Client: The target is a fungal protein containing a stress responsive alpha-beta barrel domain: MAVEHVVFLKLKQMNSEEWRTISETFHGMKNKIPGILDMSIGSNFNAERNKGFTHALRVKFQDEQSLQKYADHPLHLHFKKLLVHESDPICLDWKC

The starting binder is a nanobody, numbered sequentially rather than by an antibody scheme: QVQLQESGGGLVQPGGSLRLSCSASGSISNFNRMGWYRQALGKQRELVANILPFDITNYIDSVKGRFTISRDNAKNMVYLQMNSLKPEDTAVYFCNAFKLIIGGGGRAESYWGQGTQVTVSS

This is the structural model for those sequences.
């Protein structure tokens, strides 16, 4: 069963070079971490019902094992360190 | 503070190859991104290629398949192998290093070399 992994992020303000580094690191994971089928990351443009979240990311995995390996992968841990949170993210995972 | 020095530019015929080198005066392992930019006469400086930790590489479309960026952290070197050179690749090529200051309120450090000329002419 494929798995969708979605995270809503409340990030501190950043400039275009910081965002570029974050985005390039995120997308670079697809070719370095096995089992990623698709992914995207972006800034929120919705002015309503956003609860203050500024960004979101989505990763579709081949299976739950791939998600589990991703969670502890050194590149994923490096990516997480680039994010400067204003508050805790919200994460939802589901089978599809 | 890090100083960057490019070398390896020159005059080459179309279809030829050059390898650019960027020597850093200190450790490059802590930079979030290193890269090569170029500036043709009368144009704005543009990204050519960059390399991030875990050897994540990115290229502009016009150089994909022809240029390869790499680095050697032990030697504090970044390289750009340029193959199948075309007249439109003519420019001054600059090495860049970029470091995010985590927890610094969006602060970043950016270092540039002086540039090396690449000329592709028949």
């Amino acid at each position: 069963m494929a798995v969708e992994h979605v995270v809503f992020l409340k990030l501190k303000q950043m400039n275009s070079e910081e965002w570029r580094t974050i985005s390039e690191t995120f997308h670079g994971m697809k070719n370095k971490i096995p089992g990623i089928l698709d992914m995207s990351i972006g800034s929120n443009f919705n002015a309503e019902r956003n609860k203050g979240f500024t960004h979101a990311l989505r990763v579709k995995f081949q299976d739950e094992q791939s998600l589990q390996k991703y969670a502890d992968h050194p590149l994923h841990l490096h990516f997480k360190k680039l994010l400067v949170h204003e508050s805790d993210p919200i994460c939802l995972d589901w089978k599809c | 503070q890090v100083q960057l020095q490019e070398s390896g530019g020159g005059l080459v015929q179309p279809g030829g190859s050059l390898r650019l080198s960027c020597s850093a005066s200190g450790s490059i392992s802590n930079f979030n991104r290193m890269g090569w930019y170029r500036q043709a006469l009368g144009k704005q400086r543009e990204l050519v290629a960059n390399i991030l930790p875990f050897d994540i590489t990115n290229y502009i479309d016009s150089v994909k398949g022809r240029f390869t960026i790499s680095r050697d952290n032990a030697k504090n070197m970044v390289y750009l192998q340029m193959n199948s050179l075309k007249p439109e690749d003519t420019a001054v090529y600059f090495c860049n290093a970029f470091k995010l200051i985590i927890g610094g309120g969006g602060r970043a450090e950016s270092y540039w070399g002086q540039g090396t000329q690449v000329t592709v002419s028949s």

Where does it sit?

Consultant: On a mostly helical surface. The binder's CDR1 and CDR3 meet target Glu17, Glu18 and Thr21, while its CDR2 reaches from target Glu24 to Pro74, Leu75 and His78. All structures and binding effects here come from computation, not experiment.

Client: How would you describe the impact of alanine in place of binder Leu52, with asparagine in place of Phe54?

Consultant: Strongly negative, by prediction. In CDR2, Leu52 rests against target Glu24, and Phe54 covers target Pro74, Leu75 and His78. The variant has no reliable pose, plausibly because both edits remove nonpolar surface.

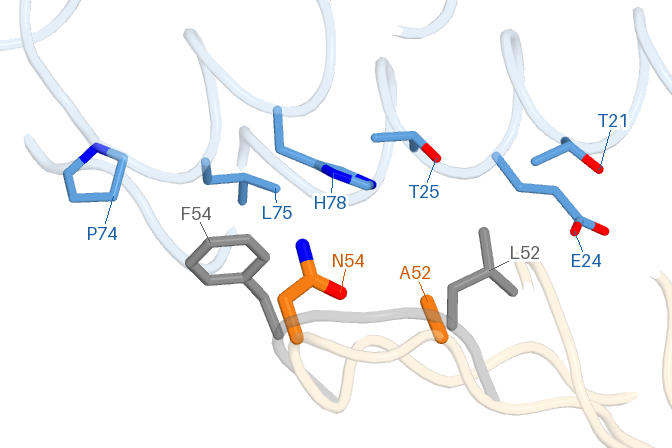
Binder Ala52 and Asn54, overlaid on the parent's pose near target Glu24 and Leu75, with old side chains gray, new ones orange and target residues blue. These views use one predicted model apiece and draw its polar contacts as dashes; only those that persist from model to model count as bonds in the text.

Client: True or false: tyrosine in place of binder Phe98 would boost affinity.

Consultant: False; predicted affinity goes down. Either ring at this CDR3 position lies against target Glu17, so the contacts don't explain the loss.

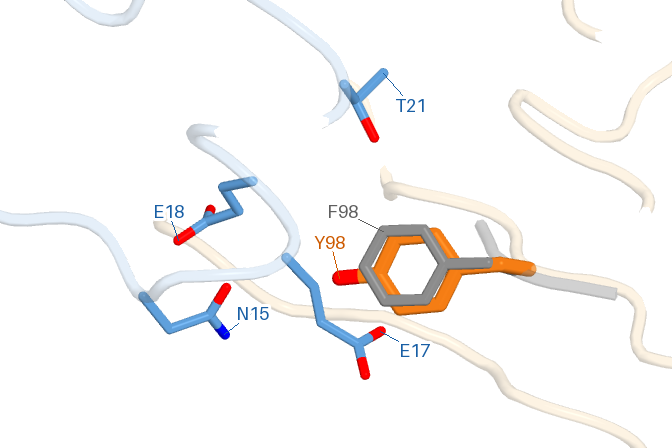
Tyrosine in place of binder Phe98, near target Glu17 and Glu18.

Client: Does isoleucine in place of binder Phe54, with alanine in place of Gly106, leave binding intact?

Consultant: No, predicted binding is badly impaired, with no dependable pose. Gly106 in CDR3 only grazes target Asn15 and Glu18. Isoleucine is hydrophobic but may cover the target's Pro74 patch less well than a flat ring, though either edit could be responsible.

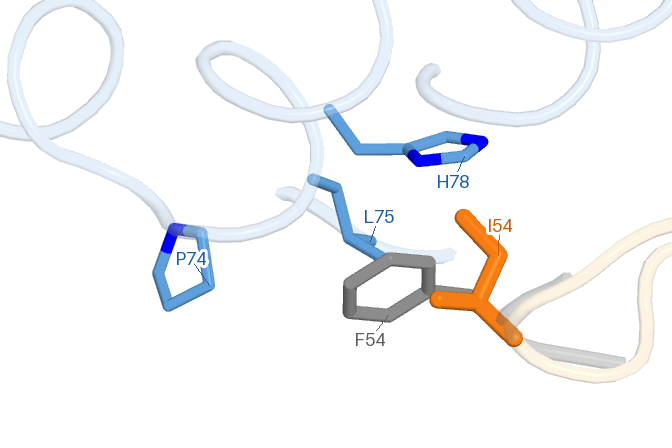
Isoleucine in place of binder Phe54, near target Pro74, Leu75 and His78.

Client: Do proline in place of binder Asn50 and phenylalanine in place of Leu52 render it less effective?

Consultant: Yes, less effective in the model. Phe52 touches target Thr21 as well as Glu24, but Pro50 cannot donate the hydrogen bond that Asn50 gives Glu24, which may be the cost.

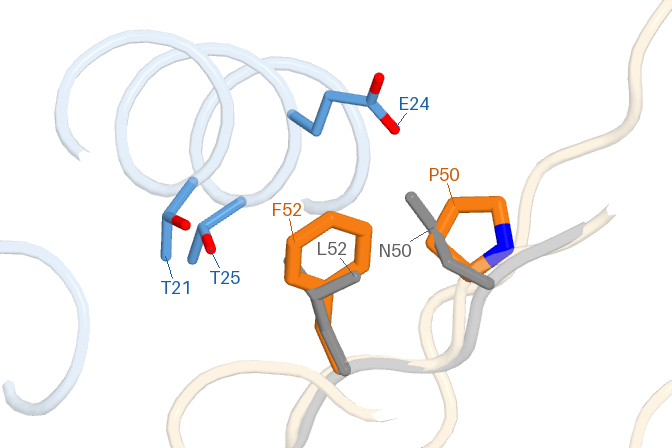
Binder Pro50 and Phe52, near target Thr21 and Glu24.

Client: Does asparagine in place of binder Ile56, with tyrosine in place of Phe98, reduce binding?

Consultant: Yes, predicted binding falls sharply, and no convincing pose emerges. Ile56 in CDR2 nestles against target Thr25, Gly28 and Leu75. Tyr98 alone costs less, suggesting that a polar amide suits this spot poorly.

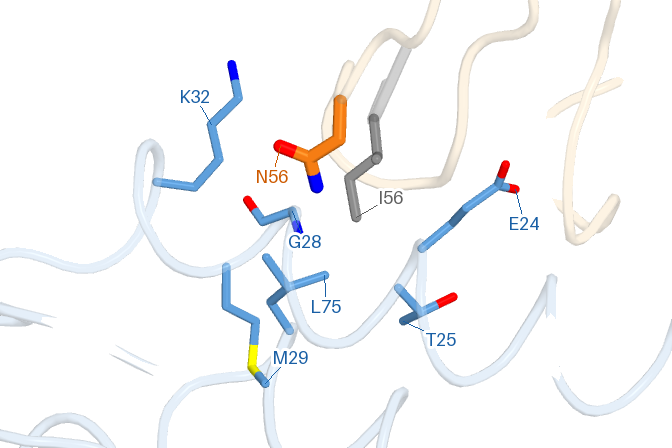
Asparagine in place of binder Ile56, near target Thr25, Gly28 and Leu75.

Client: Relative to the parent sequence, would valine in place of binder Ile56, again with tyrosine in place of Phe98, raise or lower binding?

Consultant: Lower it greatly, the model says. Tyr98 still meets target Glu17, while Val56 keeps target Gly28 and Leu75 but loses Thr25. The drop exceeds that for Tyr98 alone, so isoleucine's extra carbon appears to matter.

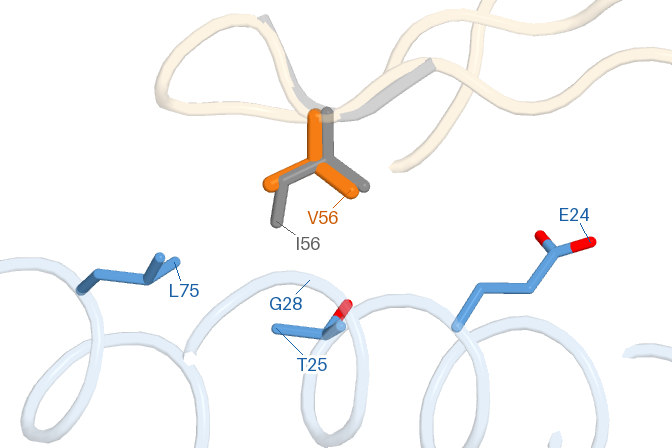
Valine in place of binder Ile56, near target Thr25, Gly28 and Leu75.

Client: What is the impact of tryptophan in place of binder Phe54, with valine in place of Ile102?

Consultant: Negligible, as predicted, so the parent sequence stays. Trp54 covers the same target patch, and its backbone hydrogen-bonds to target Lys32, which binder Ile56 now touches too. In CDR3, Val102 just brushes target Lys81, as isoleucine does. A larger ring seems tolerated at 54.

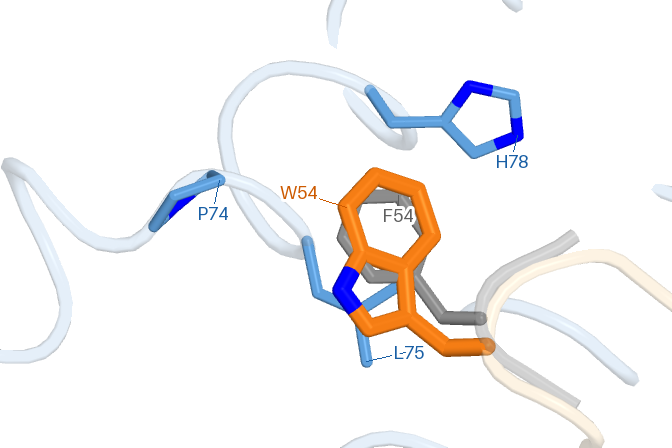
Tryptophan in place of binder Phe54, near target Pro74, Leu75 and His78.

Client: True or false: arginine in place of binder Ile56, with serine in place of Gly106, would boost affinity.

Consultant: False; computed affinity drops steeply, and the pose is uncertain. A long, charged arginine probably fits badly against target Gly28 and Leu75, though Ser106 may contribute.

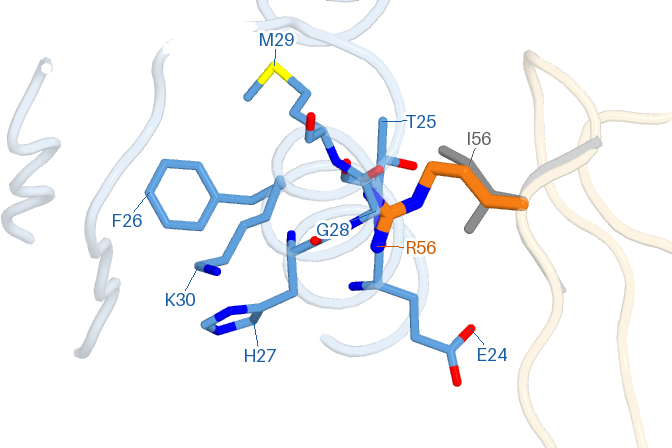
Binder Arg56, overlaid on the parent's pose near target Thr25 and Gly28.

Client: Does valine in place of binder Pro53, with alanine in place of Leu100, leave binding intact?

Consultant: Yes, essentially untouched in the prediction, and neither edit is kept. Val53 retains proline's contact with target His78. Ala100 gives up leucine's packing on target Glu18 and Thr21, only skimming Leu82. Binder Phe54 loses target His78 and Ile56 loses Thr25, while binder Ile102 settles against target Lys81, perhaps compensating.

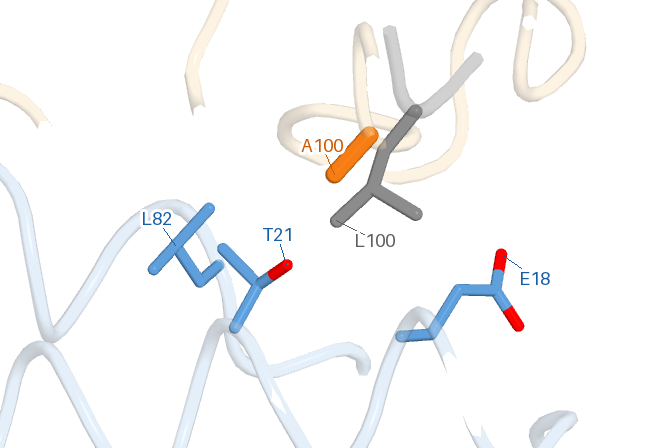
Alanine in place of binder Leu100, near target Glu18, Thr21 and Leu82.

Client: Do aspartate in place of binder Asn32 and leucine in place of Ile102 render it less effective?

Consultant: No, it is predicted to be more effective, and both join the parent sequence. Asp32 in CDR1 stays peripheral, adding target His78 to faint contacts with Thr21 and Leu82. Leu102 trades a glancing touch of target Lys81 for packing against Leu82. That hydrophobic pairing may help, but neither edit is tested alone.

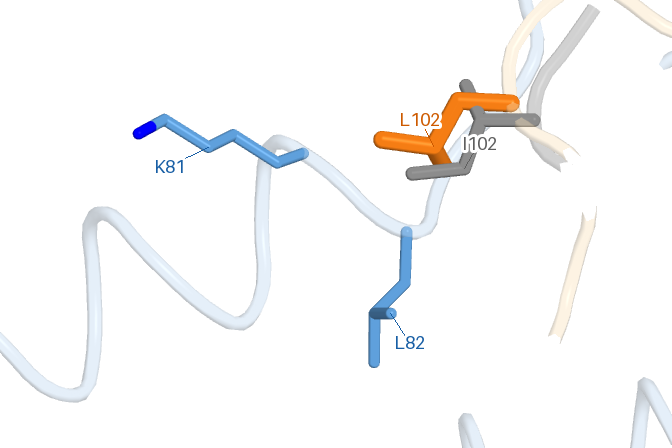
Leucine in place of binder Ile102, near target Lys81 and Leu82.

Client: Does glutamine in place of binder Arg33, with aspartate in place of Asn50, reduce binding?

Consultant: Yes, severely by prediction, leaving no trustworthy pose. Arg33, although near the target's like-charged Arg20, forms a salt bridge with target Glu17 and hydrogen bonds to its backbone and to Thr21. Glutamine cannot make that bridge, and Asp50 would put negative charge beside target Glu24. Both probably hurt.

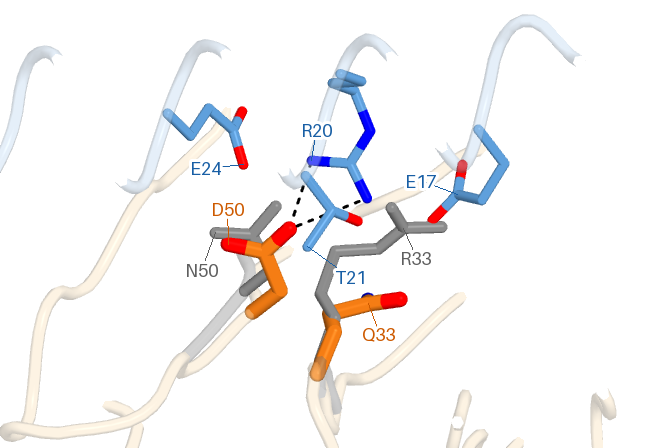
Binder Gln33 and Asp50, near target Glu17, Arg20, Thr21 and Glu24.

Client: Would glutamine in place of binder Asn50, with phenylalanine in place of Leu52, raise or lower binding?

Consultant: Lower it substantially, in the model. The longer Gln50 loses the hydrogen bond to target Glu24 and hardly reaches Arg20. Phe52 keeps target Glu24 but swaps Thr25 for Thr21, and binder Leu102 comes off target Leu82. Having an amide at 50 is apparently not enough.

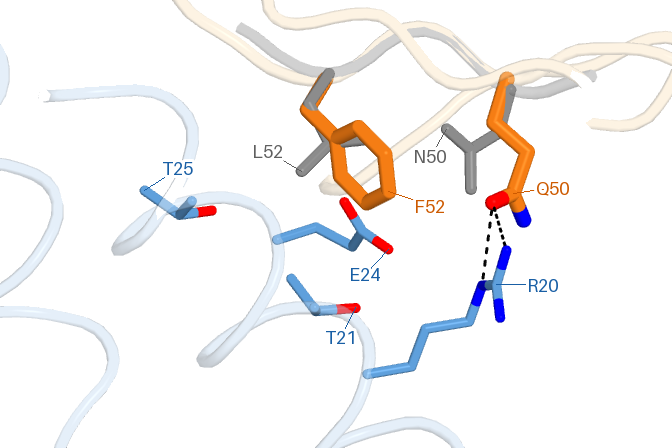
Binder Gln50 and Phe52, near target Arg20, Thr21 and Glu24.

Client: How would you describe the impact of tyrosine in place of binder Leu52?

Consultant: Negligible in the prediction, so leucine stays. Tyr52 lies against target Thr21 and Glu24, and binder Asp32 now rests on target Leu82. Binder Asn50 loses its bond to target Glu24, so that bond is either dispensable here or offset by the new packing.

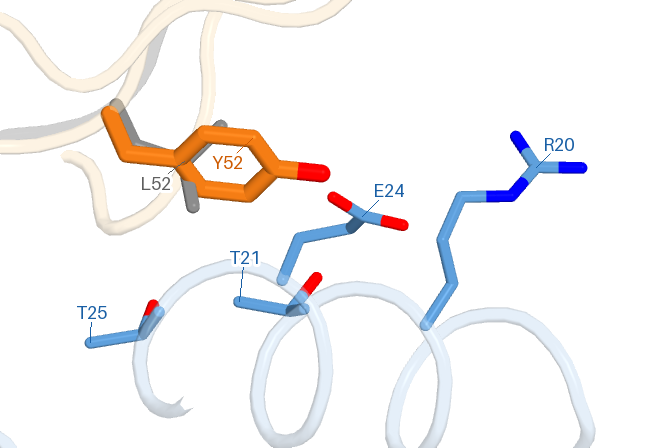
Tyrosine in place of binder Leu52, near target Thr21, Glu24 and Thr25.

Client: True or false: methionine in place of binder Phe31, with serine in place of Ala108, would boost affinity.

Consultant: True, predicted affinity goes up, and both enter the parent sequence. Neither residue at 31, in CDR1, holds a lasting target contact. In CDR3, Ala108 scarcely meets target Glu18, whereas Ser108 packs against it and hydrogen-bonds to it. A hydroxyl suits a carboxylate, making serine the likelier contributor, though it is not isolated.

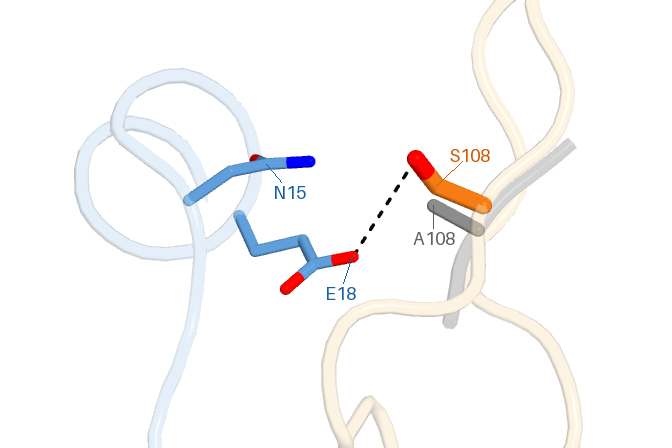
Serine in place of binder Ala108, near target Asn15 and Glu18.

Client: Does serine in place of binder Phe54, with valine in place of Gly103, leave binding intact?

Consultant: No, modelled binding suffers greatly, without a credible pose. Serine is probably too small and polar to cover target Pro74, Leu75 and His78. Gly103 only grazes target Leu82, but valine could also constrain CDR3.

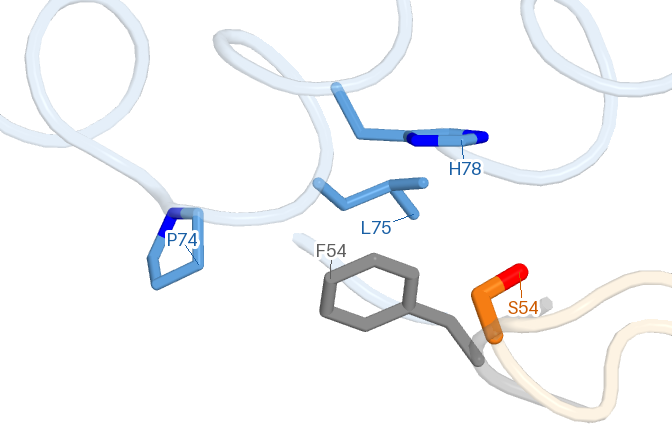
Binder Ser54, overlaid on the parent's pose near target Pro74, Leu75 and His78.

Client: Do methionine in place of binder Phe54 and asparagine in place of Arg107 render it less effective?

Consultant: Yes, it is expected to bind less well. Met54 keeps target Pro74 and Leu75 but loses His78 and the backbone bond that Phe54 makes to target Lys32 in this parent sequence. Either residue at 107 only brushes target Glu18. The missing ring is a plausible cause, though a positive charge goes too.

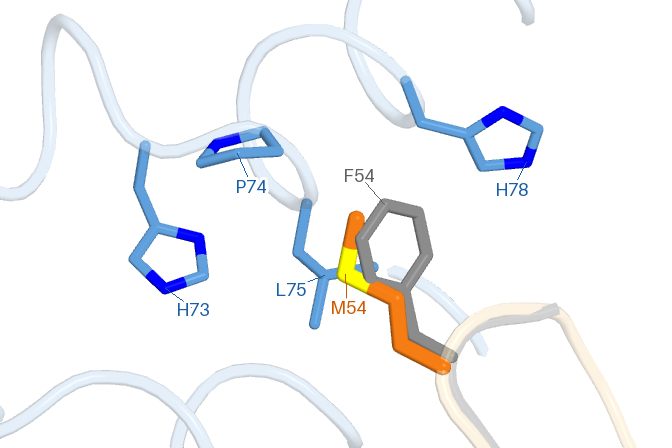
Methionine in place of binder Phe54, near target Pro74, Leu75 and His78.

Client: Does lysine in place of binder Asn58, with tyrosine in place of Phe98, reduce binding?

Consultant: Yes, predicted binding declines. Lys58 in CDR2 rests on target Glu24 as asparagine does, without forming a salt bridge. Tyr98 keeps target Glu17 but loses Glu18, as does binder Ser108. This fits tyrosine's earlier cost, leaving lysine's effect unclear.

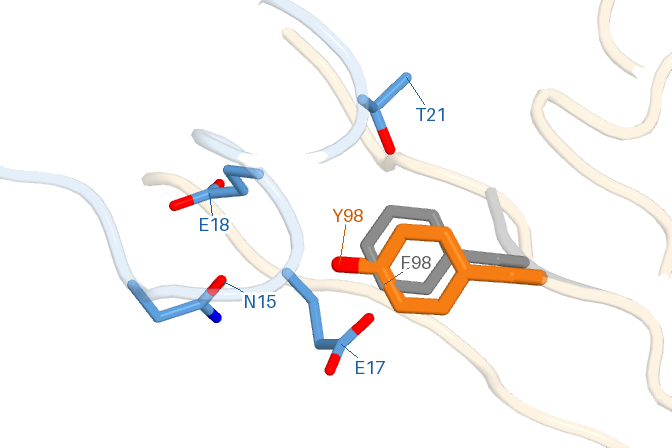
Tyrosine in place of binder Phe98, near target Glu17 and Glu18.

Client: Would lysine in place of binder Leu100, with arginine in place of Gly103, raise or lower binding?

Consultant: Lower it, according to the model. Lys100 keeps target Leu82 but loses Glu18 and Thr21, Arg103 finds no stable partner, and binder Ile56 slips off target Thr25. The Ala100 variant loses similar contacts at no net cost, so the added charges or the loss of glycine may matter more.

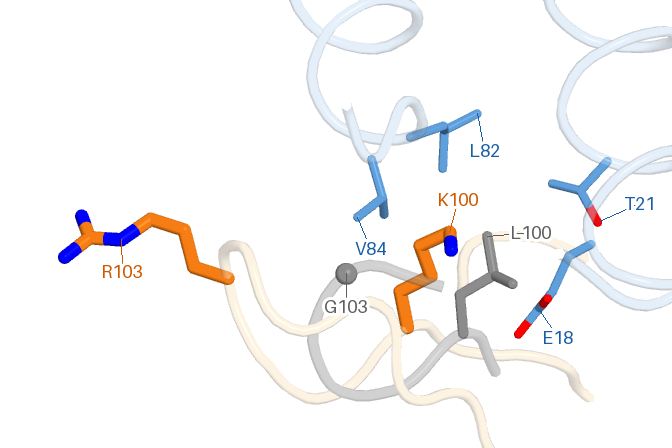
Binder Lys100 and Arg103, near target Glu18, Thr21 and Leu82.

Client: What is the impact of tyrosine in place of binder Gly106?

Consultant: Strongly positive, by prediction, and it is kept. Glycine hardly contacts target Glu18, whereas tyrosine packs against target Lys12, Met14, Ile22 and Val84 and hydrogen-bonds to the backbone of Leu82 and Val84. Binder Leu102 also gains target Val84, while Leu52 loses Thr25. The ring appears to fill a largely hydrophobic pocket, with its hydroxyl suited to the backbone there.

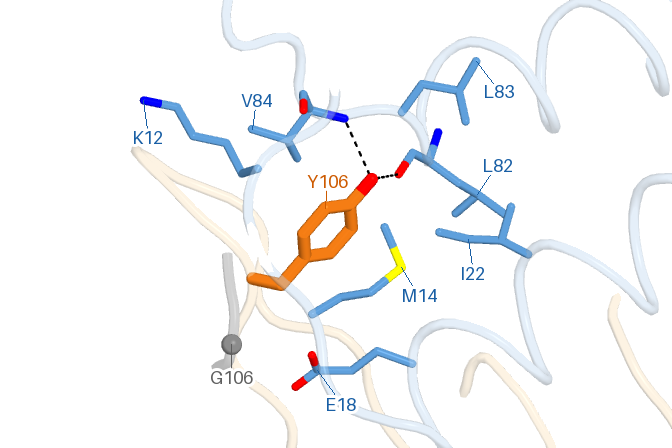
Tyrosine in place of binder Gly106, near target Met14, Ile22, Leu82 and Val84.

Client: Which design is best overall?

Consultant: The one carrying Met31, Asp32, Leu102, Tyr106 and Ser108: QVQLQESGGGLVQPGGSLRLSCSASGSISNMDRMGWYRQALGKQRELVANILPFDITNYIDSVKGRFTISRDNAKNMVYLQMNSLKPEDTAVYFCNAFKLILGGGYRSESYWGQGTQVTVSS

It is predicted to bind far better than the start, with a confidently modelled interface.

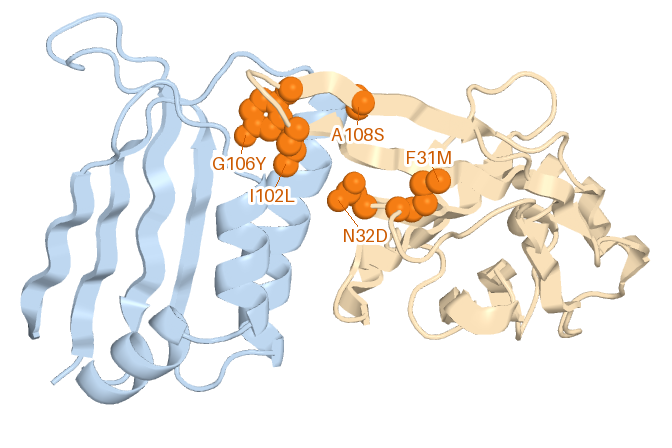
The final complex, target pale blue and binder pale orange, with side chains that differ from the start as orange spheres.

Client: So what does this target want from a binder?

Consultant: The predictions favor tyrosine at binder position 106, reaching target Met14, Ile22 and Val84; this is the only gain traced to a single edit. They also favor Leu102 against target Leu82 and Val84, and Ser108 bonding to target Glu18, though each arrives with a second edit.

In CDR2, they favor an aromatic ring at 54 over target Pro74, Leu75 and His78, and isoleucine at 56 against target Thr25, Gly28 and Leu75. On the acidic stretch, they favor keeping binder Arg33 and Phe98 at target Glu17, and binder Asn50 at target Glu24. Binder positions 52, 53 and 100 seem to allow some variation.

They argue against tyrosine at 98 and, on evidence from paired edits, against nonaromatic residues at 54, shorter or polar ones at 56, replacing Arg33 and Asn50, and adding positive charges at 100 and 103 together.